# Designing a minibinder for a DUF86 domain-containing protein

The target is a DUF86 domain-containing protein from Chloroflexota.

Target sequence: MDERQARLIQQKLMNMDSYIGELGPYLESSLEEHLKKPGQRRIVERLAQVIIESAIDTNNLLIVASGGAPASTARQSFAAVHTMGVIDDHLLTCFRQTYLGLRNRIVRDYDVLDNKVVYLTARRLMEDARKYLGSVYRYLSEVKNQKR

Starting binder: SQKEIDEEYNDIRFQANAIRFLMEYQIEGEAKLYGFKSSTVNELKSLYAKFMKYYNEIAASVEKGKSASSIRKILRKGQKVYKKAKEAVKKAQ

Predicted structure:
Amino acid sequence: MDERQARLIQQKLMNMDSYIGELGPYLESSLEEHLKKPGQRRIVERLAQVIIESAIDTNNLLIVASGGAPASTARQSFAAVHTMGVIDDHLLTCFRQTYLGLRNRIVRDYDVLDNKVVYLTARRLMEDARKYLGSVYRYLSEVKNQKR
Amino acid sequence: SQKEIDEEYNDIRFQANAIRFLMEYQIEGEAKLYGFKSSTVNELKSLYAKFMKYYNEIAASVEKGKSASSIRKILRKGQKVYKKAKEAVKKAQ
Repeated sequence: MDERQARLIQQKLMNMDSYIGELGPYLESSLEEHLKKPGQRRIVERLAQVIIESAIDTNNLLIVASGGAPASTARQSFAAVHTMGVIDDHLLTCFRQTYLGLRNRIVRDYDVLDNKVVYLTARRLMEDARKYLGSVYRYLSEVKNQKR
Repeated sequence: SQKEIDEEYNDIRFQANAIRFLMEYQIEGEAKLYGFKSSTVNELKSLYAKFMKYYNEIAASVEKGKSASSIRKILRKGQKVYKKAKEAVKKAQ
């Protein structure tokens, strides 16, 4: 991994961290209080979308930096970075099980998306996205140390 | 195409997992919020166990590469279980 590739990945991680920070305040209230503020759902949906997309983009940057070709699907991108040792079984499972479908629903068919589901899923996404960030930073640190 | 298949899998898995989260919230959140009787909580836990059998079958079917059509049939069975859970919550409120 050259210095330019590492900087591009780090910029993606910084942006993702910023979106997680923006998301937090909207999810501190209880579900019942959140449901009284329907405009906040749309903000939560937008932030969830860009967080998930940032993870997909980061996956493909890591794959290319390792000498591979970008994955043809988002599911394959998570499988690839899992095989590379970037993410554990939990992160692979939760993104493929929940968050990729959430993102698709937000983009295509948001009018039928349940407000409770958005809230409950976004709270878990915030925790799992932080773990994803930590996993990628750990991986980048290990790659840098091997070049020494 | 593999992209269309993967998008179908993403959709099915999300719908199943959304139901899982909602049923867990019925048991862990709404039961406390509305003070459900223990008979109602036990009914919800029983329905959750039944749903989780379908949930796990969906997960296994995706991993085996089964058709989206066959997996959606399993999802519909889980959705019927969730409908019963919603009716139980409505009656208990």

Every structure and binding outcome here is a computed prediction, not a measurement.

## Along the binder's first helix

Explain whether the Glu7Met/Lys86Glu variant gains or loses predicted affinity compared with the starting binder.

Prediction: It gains affinity. Glu7, in helix 1, only grazes target Asn104, and methionine grazes both Asn104 and Arg108. Position 86, in helix 3, makes no lasting target contact either way, while binder Asn17 loses its hold on target Thr98. These contacts do not explain the gain. Both mutations enter the parent sequence, the best design so far.

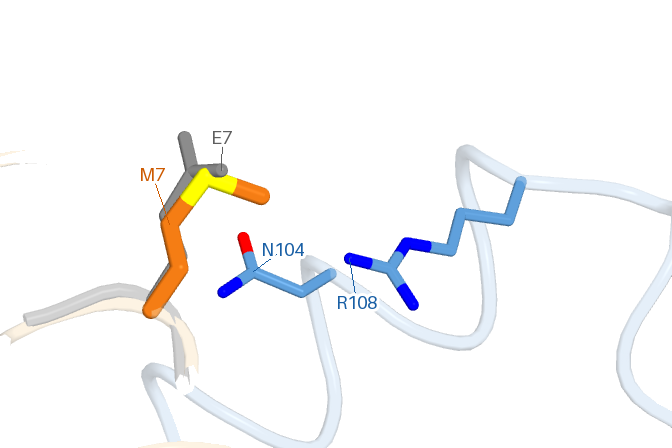
Glu7Met beside target Asn104 and Arg108, with the old side chain gray, the new one orange and target residues blue. Here and below, any dashes link polar atoms that lie close in one sampled model; the text follows the consensus of the predictions, so the two can differ.

Is the Asn10Tyr/Glu30Gln variant predicted to bind worse than the parent sequence?

Prediction: Yes, far worse, with no reliable binding arrangement. In the parent, helix 1 residue Asn10 hydrogen-bonds to target Arg75 and rests against Leu100, while Glu30 forms a salt bridge with target Lys116. Tyrosine may be too bulky, and glutamine removes the charge, but their effects cannot be separated.

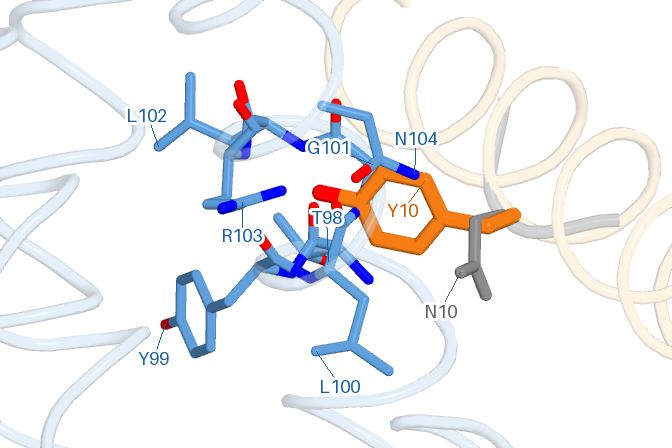
Asn10Tyr, laid onto the parent's pose, near target Leu100, Gly101 and Asn104.

## The middle of helix 1

How does Asn17Leu change predicted affinity for the target?

Prediction: It probably lowers it sharply, and the binder cannot be placed with confidence. Binder Asn17 hydrogen-bonds to the backbone of target Gln97. Leucine is similar in size, but its side chain cannot form that bond, which suggests a need for a polar group here.

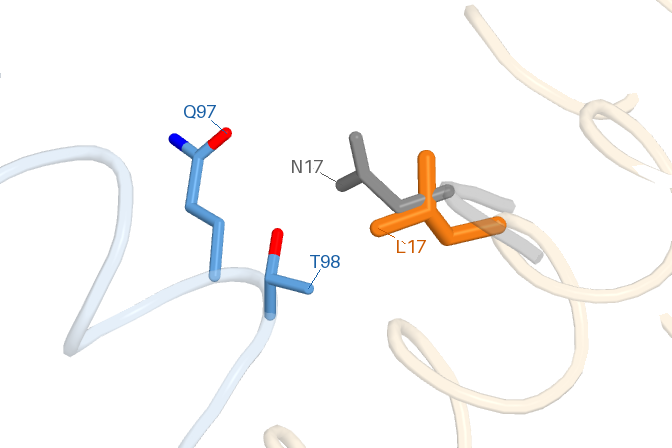
Asn17Leu beside target Gln97 and Thr98.

What effect is Asp11Trp/Glu30Trp expected to have on recognition of the target?

Prediction: Recognition suffers badly, and no dependable complex emerges. Binder Asp11 and Glu30 form salt bridges with target Arg105 and Lys116, respectively. Tryptophans give up both and add large rings, so crowding or lost charge at either site could be responsible.

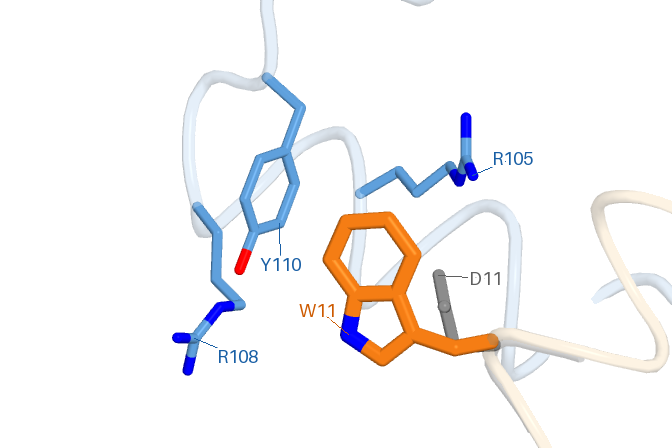
Asp11Trp near target Arg105, Arg108 and Tyr110.

After the Gln15Arg mutation, does predicted binding go down?

Prediction: Yes, steeply, leaving the binder's placement uncertain. Binder Gln15 lies against target Arg105. Arginine would put a longer, positively charged side chain beside another positive charge, making repulsion a plausible cause.

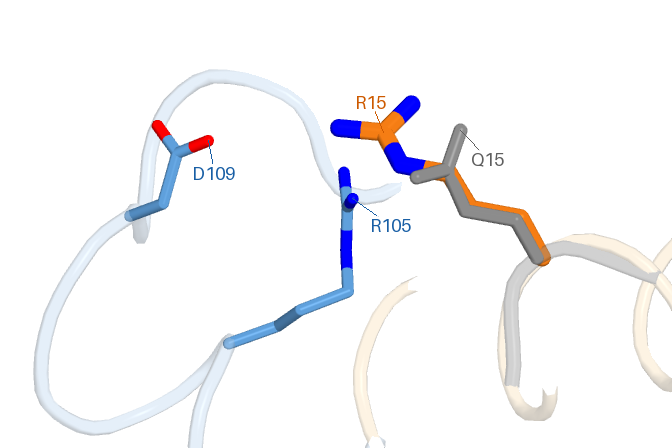
Gln15Arg near target Arg105 and Asp109.

Explain whether the Ala18Ile variant gains or loses modelled affinity relative to the parent sequence.

Prediction: It loses a great deal, and no trustworthy arrangement is found. Binder Ala18 sets its methyl group against target Val117. Isoleucine is also hydrophobic, but its branched bulk probably exceeds the room available.

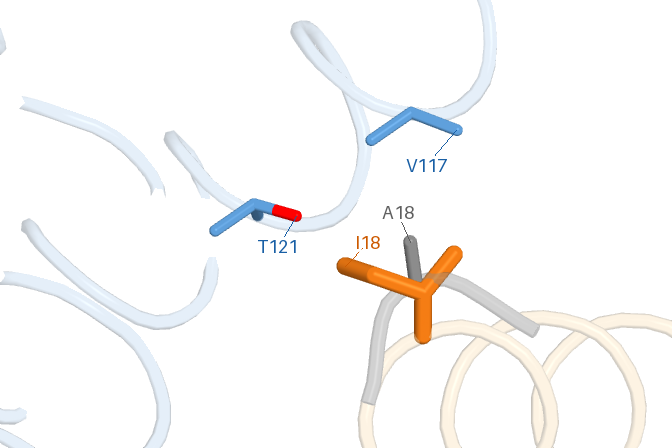
Ala18Ile facing target Val117 and Thr121.

## The target surface around Arg75 and Asn104

Is the Asp6Asn/Phe21Met variant expected to bind worse than the parent sequence?

Prediction: Yes, much worse, with no convincing fit. Near the start of helix 1, Asp6 hydrogen-bonds to target Thr73 and touches Arg75. Farther along, Phe21 covers target Thr98, Leu120, Thr121 and Arg124. The variant gives up both a negative charge beside arginine and a broad aromatic surface, and either could matter.

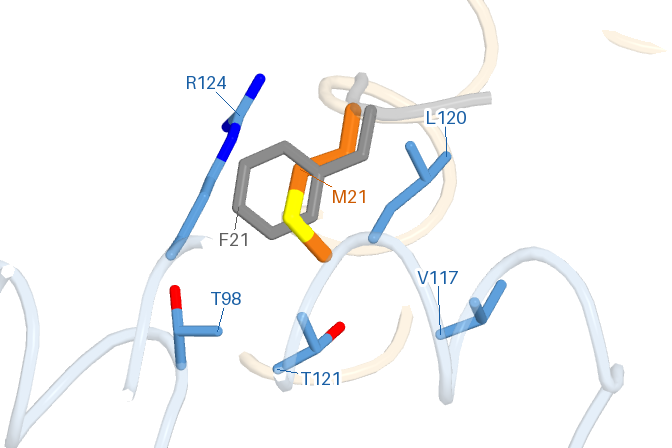
Phe21Met among target Thr98, Val117, Leu120, Thr121 and Arg124.

How does Asp11Ile change computed affinity for the target?

Prediction: It probably raises it greatly. Binder position 11 trades its salt bridge with target Arg105 for close contact with Asn104. Binder Met7 now also settles against Asn104, and Asn10 gains a hydrogen bond to it, although Gln15 draws away from Arg105. A snug fit around Asn104 seems worth more than the salt bridge. Ile11 joins the parent sequence.

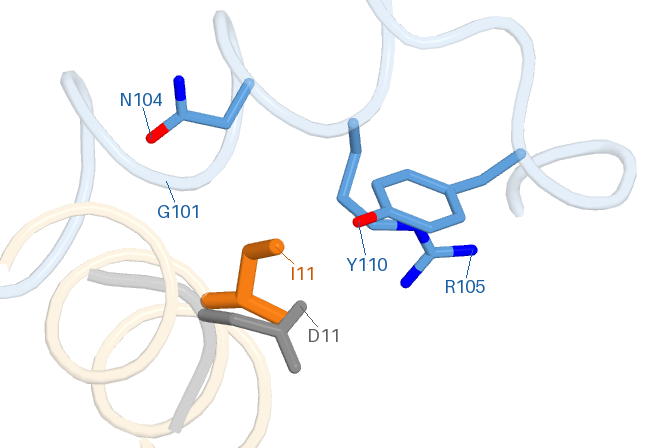
Asp11Ile near target Gly101, Asn104 and Arg105.

What does Asn10Asp do to predicted recognition of the target?

Prediction: Recognition suffers. Binder Asn10 hydrogen-bonds to target Arg75 and Asn104. Aspartate forms a salt bridge with Arg75 and stays against Leu100, but loses the bond to Asn104. Binder Asp6 also lets go of Thr73 and Arg75, and binder Arg13 ends up near the like-charged Arg75. The neutral amide, which both donates and accepts hydrogen bonds, apparently suits this network better.

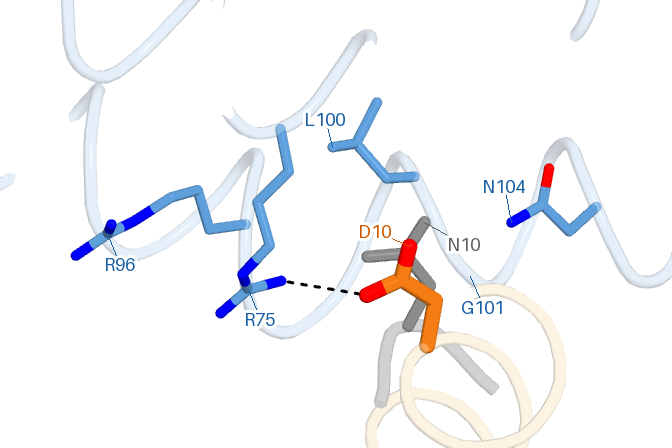
Asn10Asp near target Arg75, Leu100 and Asn104.

## Around target Gln97, Thr98 and Arg105

With Arg13His and Glu30Ser, does predicted binding go down?

Prediction: No, it stays about level. In helix 1, His13 still touches target Gln97 but lacks arginine's hydrogen bond to it. Ser30 gives up both the salt bridge with target Lys116 and an unfavorable closeness to Glu32. New contacts, including a hydrogen bond from binder Asn17 to target Thr98, may compensate. The parent sequence is kept.

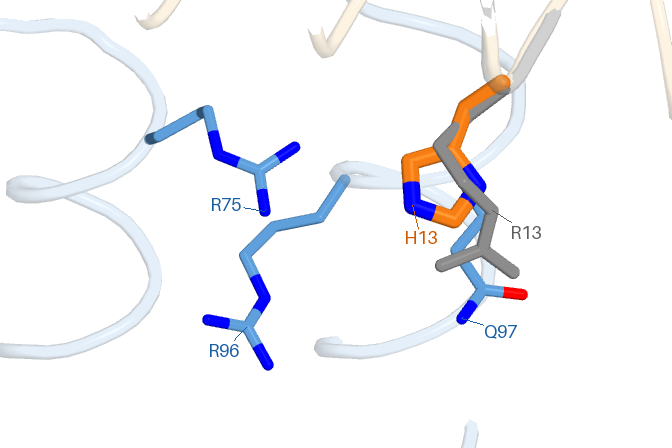
Arg13His near target Arg75, Arg96 and Gln97.

Explain whether the Arg13Ala/Asn17Tyr variant gains or loses predicted affinity compared with the parent sequence.

Prediction: It loses heavily. Binder Ala13 touches target Gln97 without hydrogen-bonding to it. Tyr17 lies on target Thr98 and reaches Arg124 with a hydrogen bond, but abandons the Gln97 backbone. Binder Phe14 loses its hold on Gln97 and Leu113, and Phe21 leaves Thr98. The large tyrosine may unseat these neighbors, though it is not tested alone.

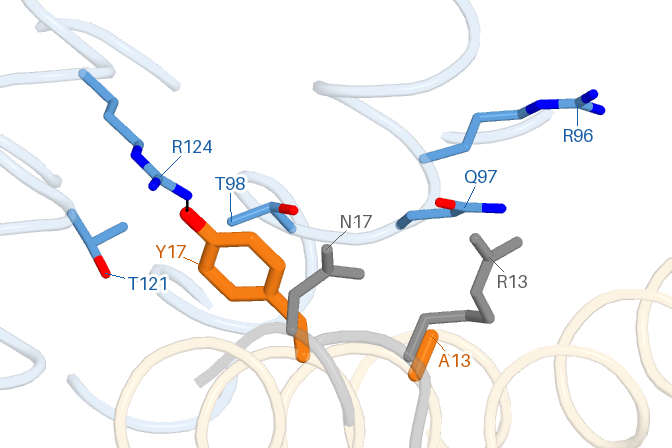
Asn17Tyr and Arg13Ala near target Gln97, Thr98 and Arg124.

Is the Ile11Val/Glu63Gln variant a worse binder than the parent sequence in the model?

Prediction: Yes, far worse. Binder Ile11 presses against target Asn104, whereas the shorter valine only brushes Gly101, Asn104 and Arg105. In helix 2, Gln63 loses the faint contact that glutamate makes with target Arg96. Looser packing at position 11 is a reasonable suspect, but the lost charge may contribute.

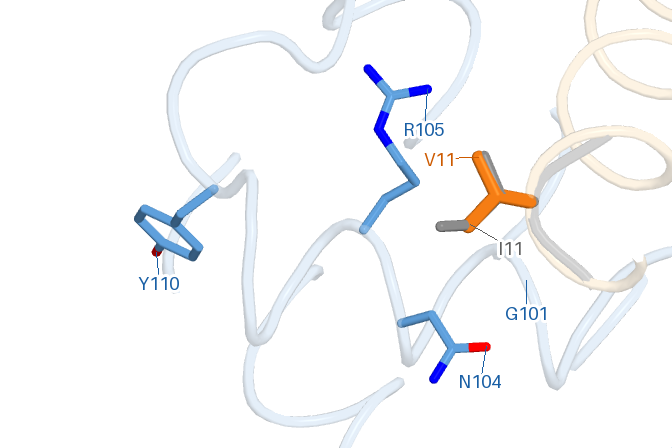
Ile11Val near target Gly101, Asn104 and Arg105.

How does Asp6Glu/Arg13Asn change predicted affinity?

Prediction: It probably leaves it about unchanged. Binder Glu6 retains the negative charge, the hydrogen bond to target Thr73 and the contact with Arg75. Asn13 touches target Gln97 without a hydrogen bond, as histidine does, suggesting that this bond is dispensable. The parent sequence stays as it is.

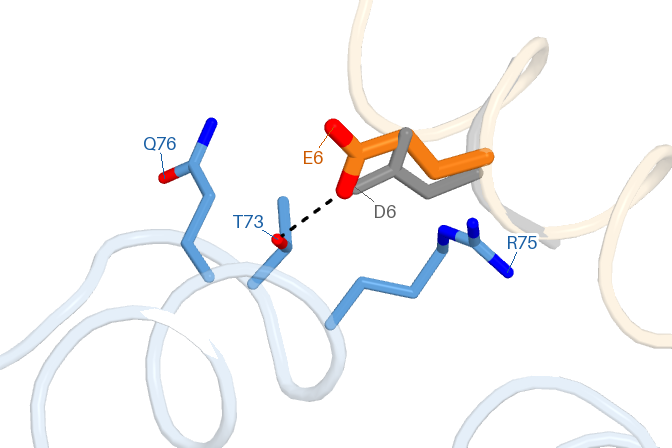
Asp6Glu beside target Thr73, Arg75 and Gln76.

What effect is Asn17Glu/Glu24Tyr expected to have on target recognition?

Prediction: Recognition suffers severely, and the model finds no credible placement. Unlike binder Asn17, a charged glutamate side chain cannot donate a hydrogen bond to the backbone of target Gln97. Farther along helix 1, tyrosine removes the salt bridge between Glu24 and target Arg124. Either change could account for the loss.

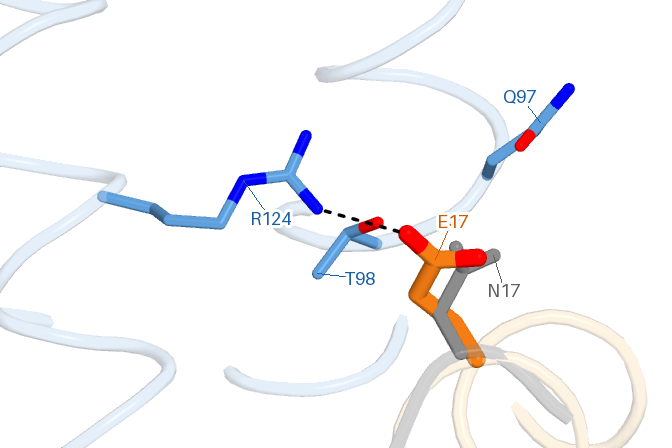
Asn17Glu near target Gln97, Thr98 and Arg124.

After Gln15Asp and Asn17Ser, does predicted binding go down?

Prediction: No, it goes up. Binder Gln15 only skims target Arg105, whereas aspartate forms a salt bridge with it, the opposite charge pairing to that in Gln15Arg. The small Ser17 keeps the hydrogen bond to the Gln97 backbone and also bonds to and nestles against target Thr98. Binder Tyr9 gains contact with target Arg75. Both mutations are carried forward, and either or both may supply the gain.

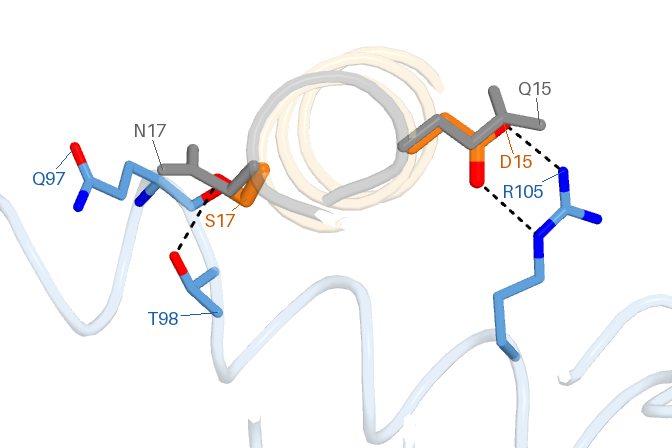
Asn17Ser and Gln15Asp beside target Gln97, Thr98 and Arg105.

## The interface as a whole

The best design carries Glu7Met, Asp11Ile, Gln15Asp, Asn17Ser and Lys86Glu. It is predicted to bind far better than the starting binder, through a confidently modelled interface.

Final binder: SQKEIDMEYNIIRFDASAIRFLMEYQIEGEAKLYGFKSSTVNELKSLYAKFMKYYNEIAASVEKGKSASSIRKILRKGQKVYKKAEEAVKKAQ

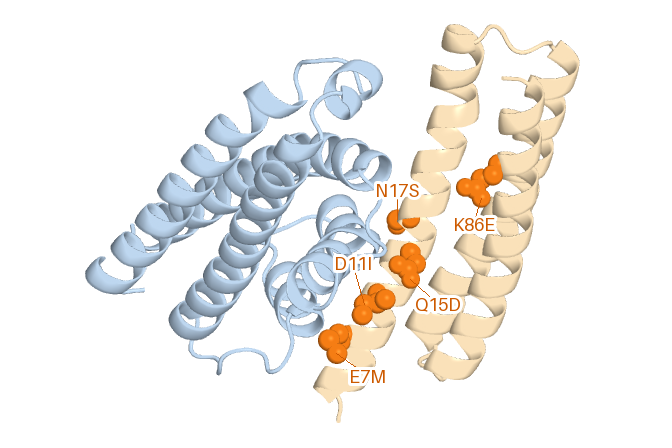
The final complex, with the target pale blue, the binder pale orange and side chains that differ from the start as orange spheres.

The predictions favor an interface carried by binder helix 1. At its center, Phe14 and Phe21 spread over the target surface from Thr98 to Arg124, with a small Ala18 against Val117. Leu22 and Tyr25 extend the packing, although neither is varied. Around target Asn104, the favored residues are a neutral Asn10 and a hydrophobic Ile11, the clearest single improvement. Position 17 appears to need a small hydrogen-bond donor, serine or asparagine, for the Gln97 backbone.

The best design also places acidic residues at 6, 15 and 24, facing target Arg75, Arg105 and Arg124. Positions 13 and 30 look more tolerant, on the evidence of paired mutations. The predictions argue against extra bulk at 18, positive charge at 15, aspartate at 10 or 11 and leucine at 17. Less certainly, they disfavor large rings at 10, 11 or 17, valine at 11 and glutamate at 17.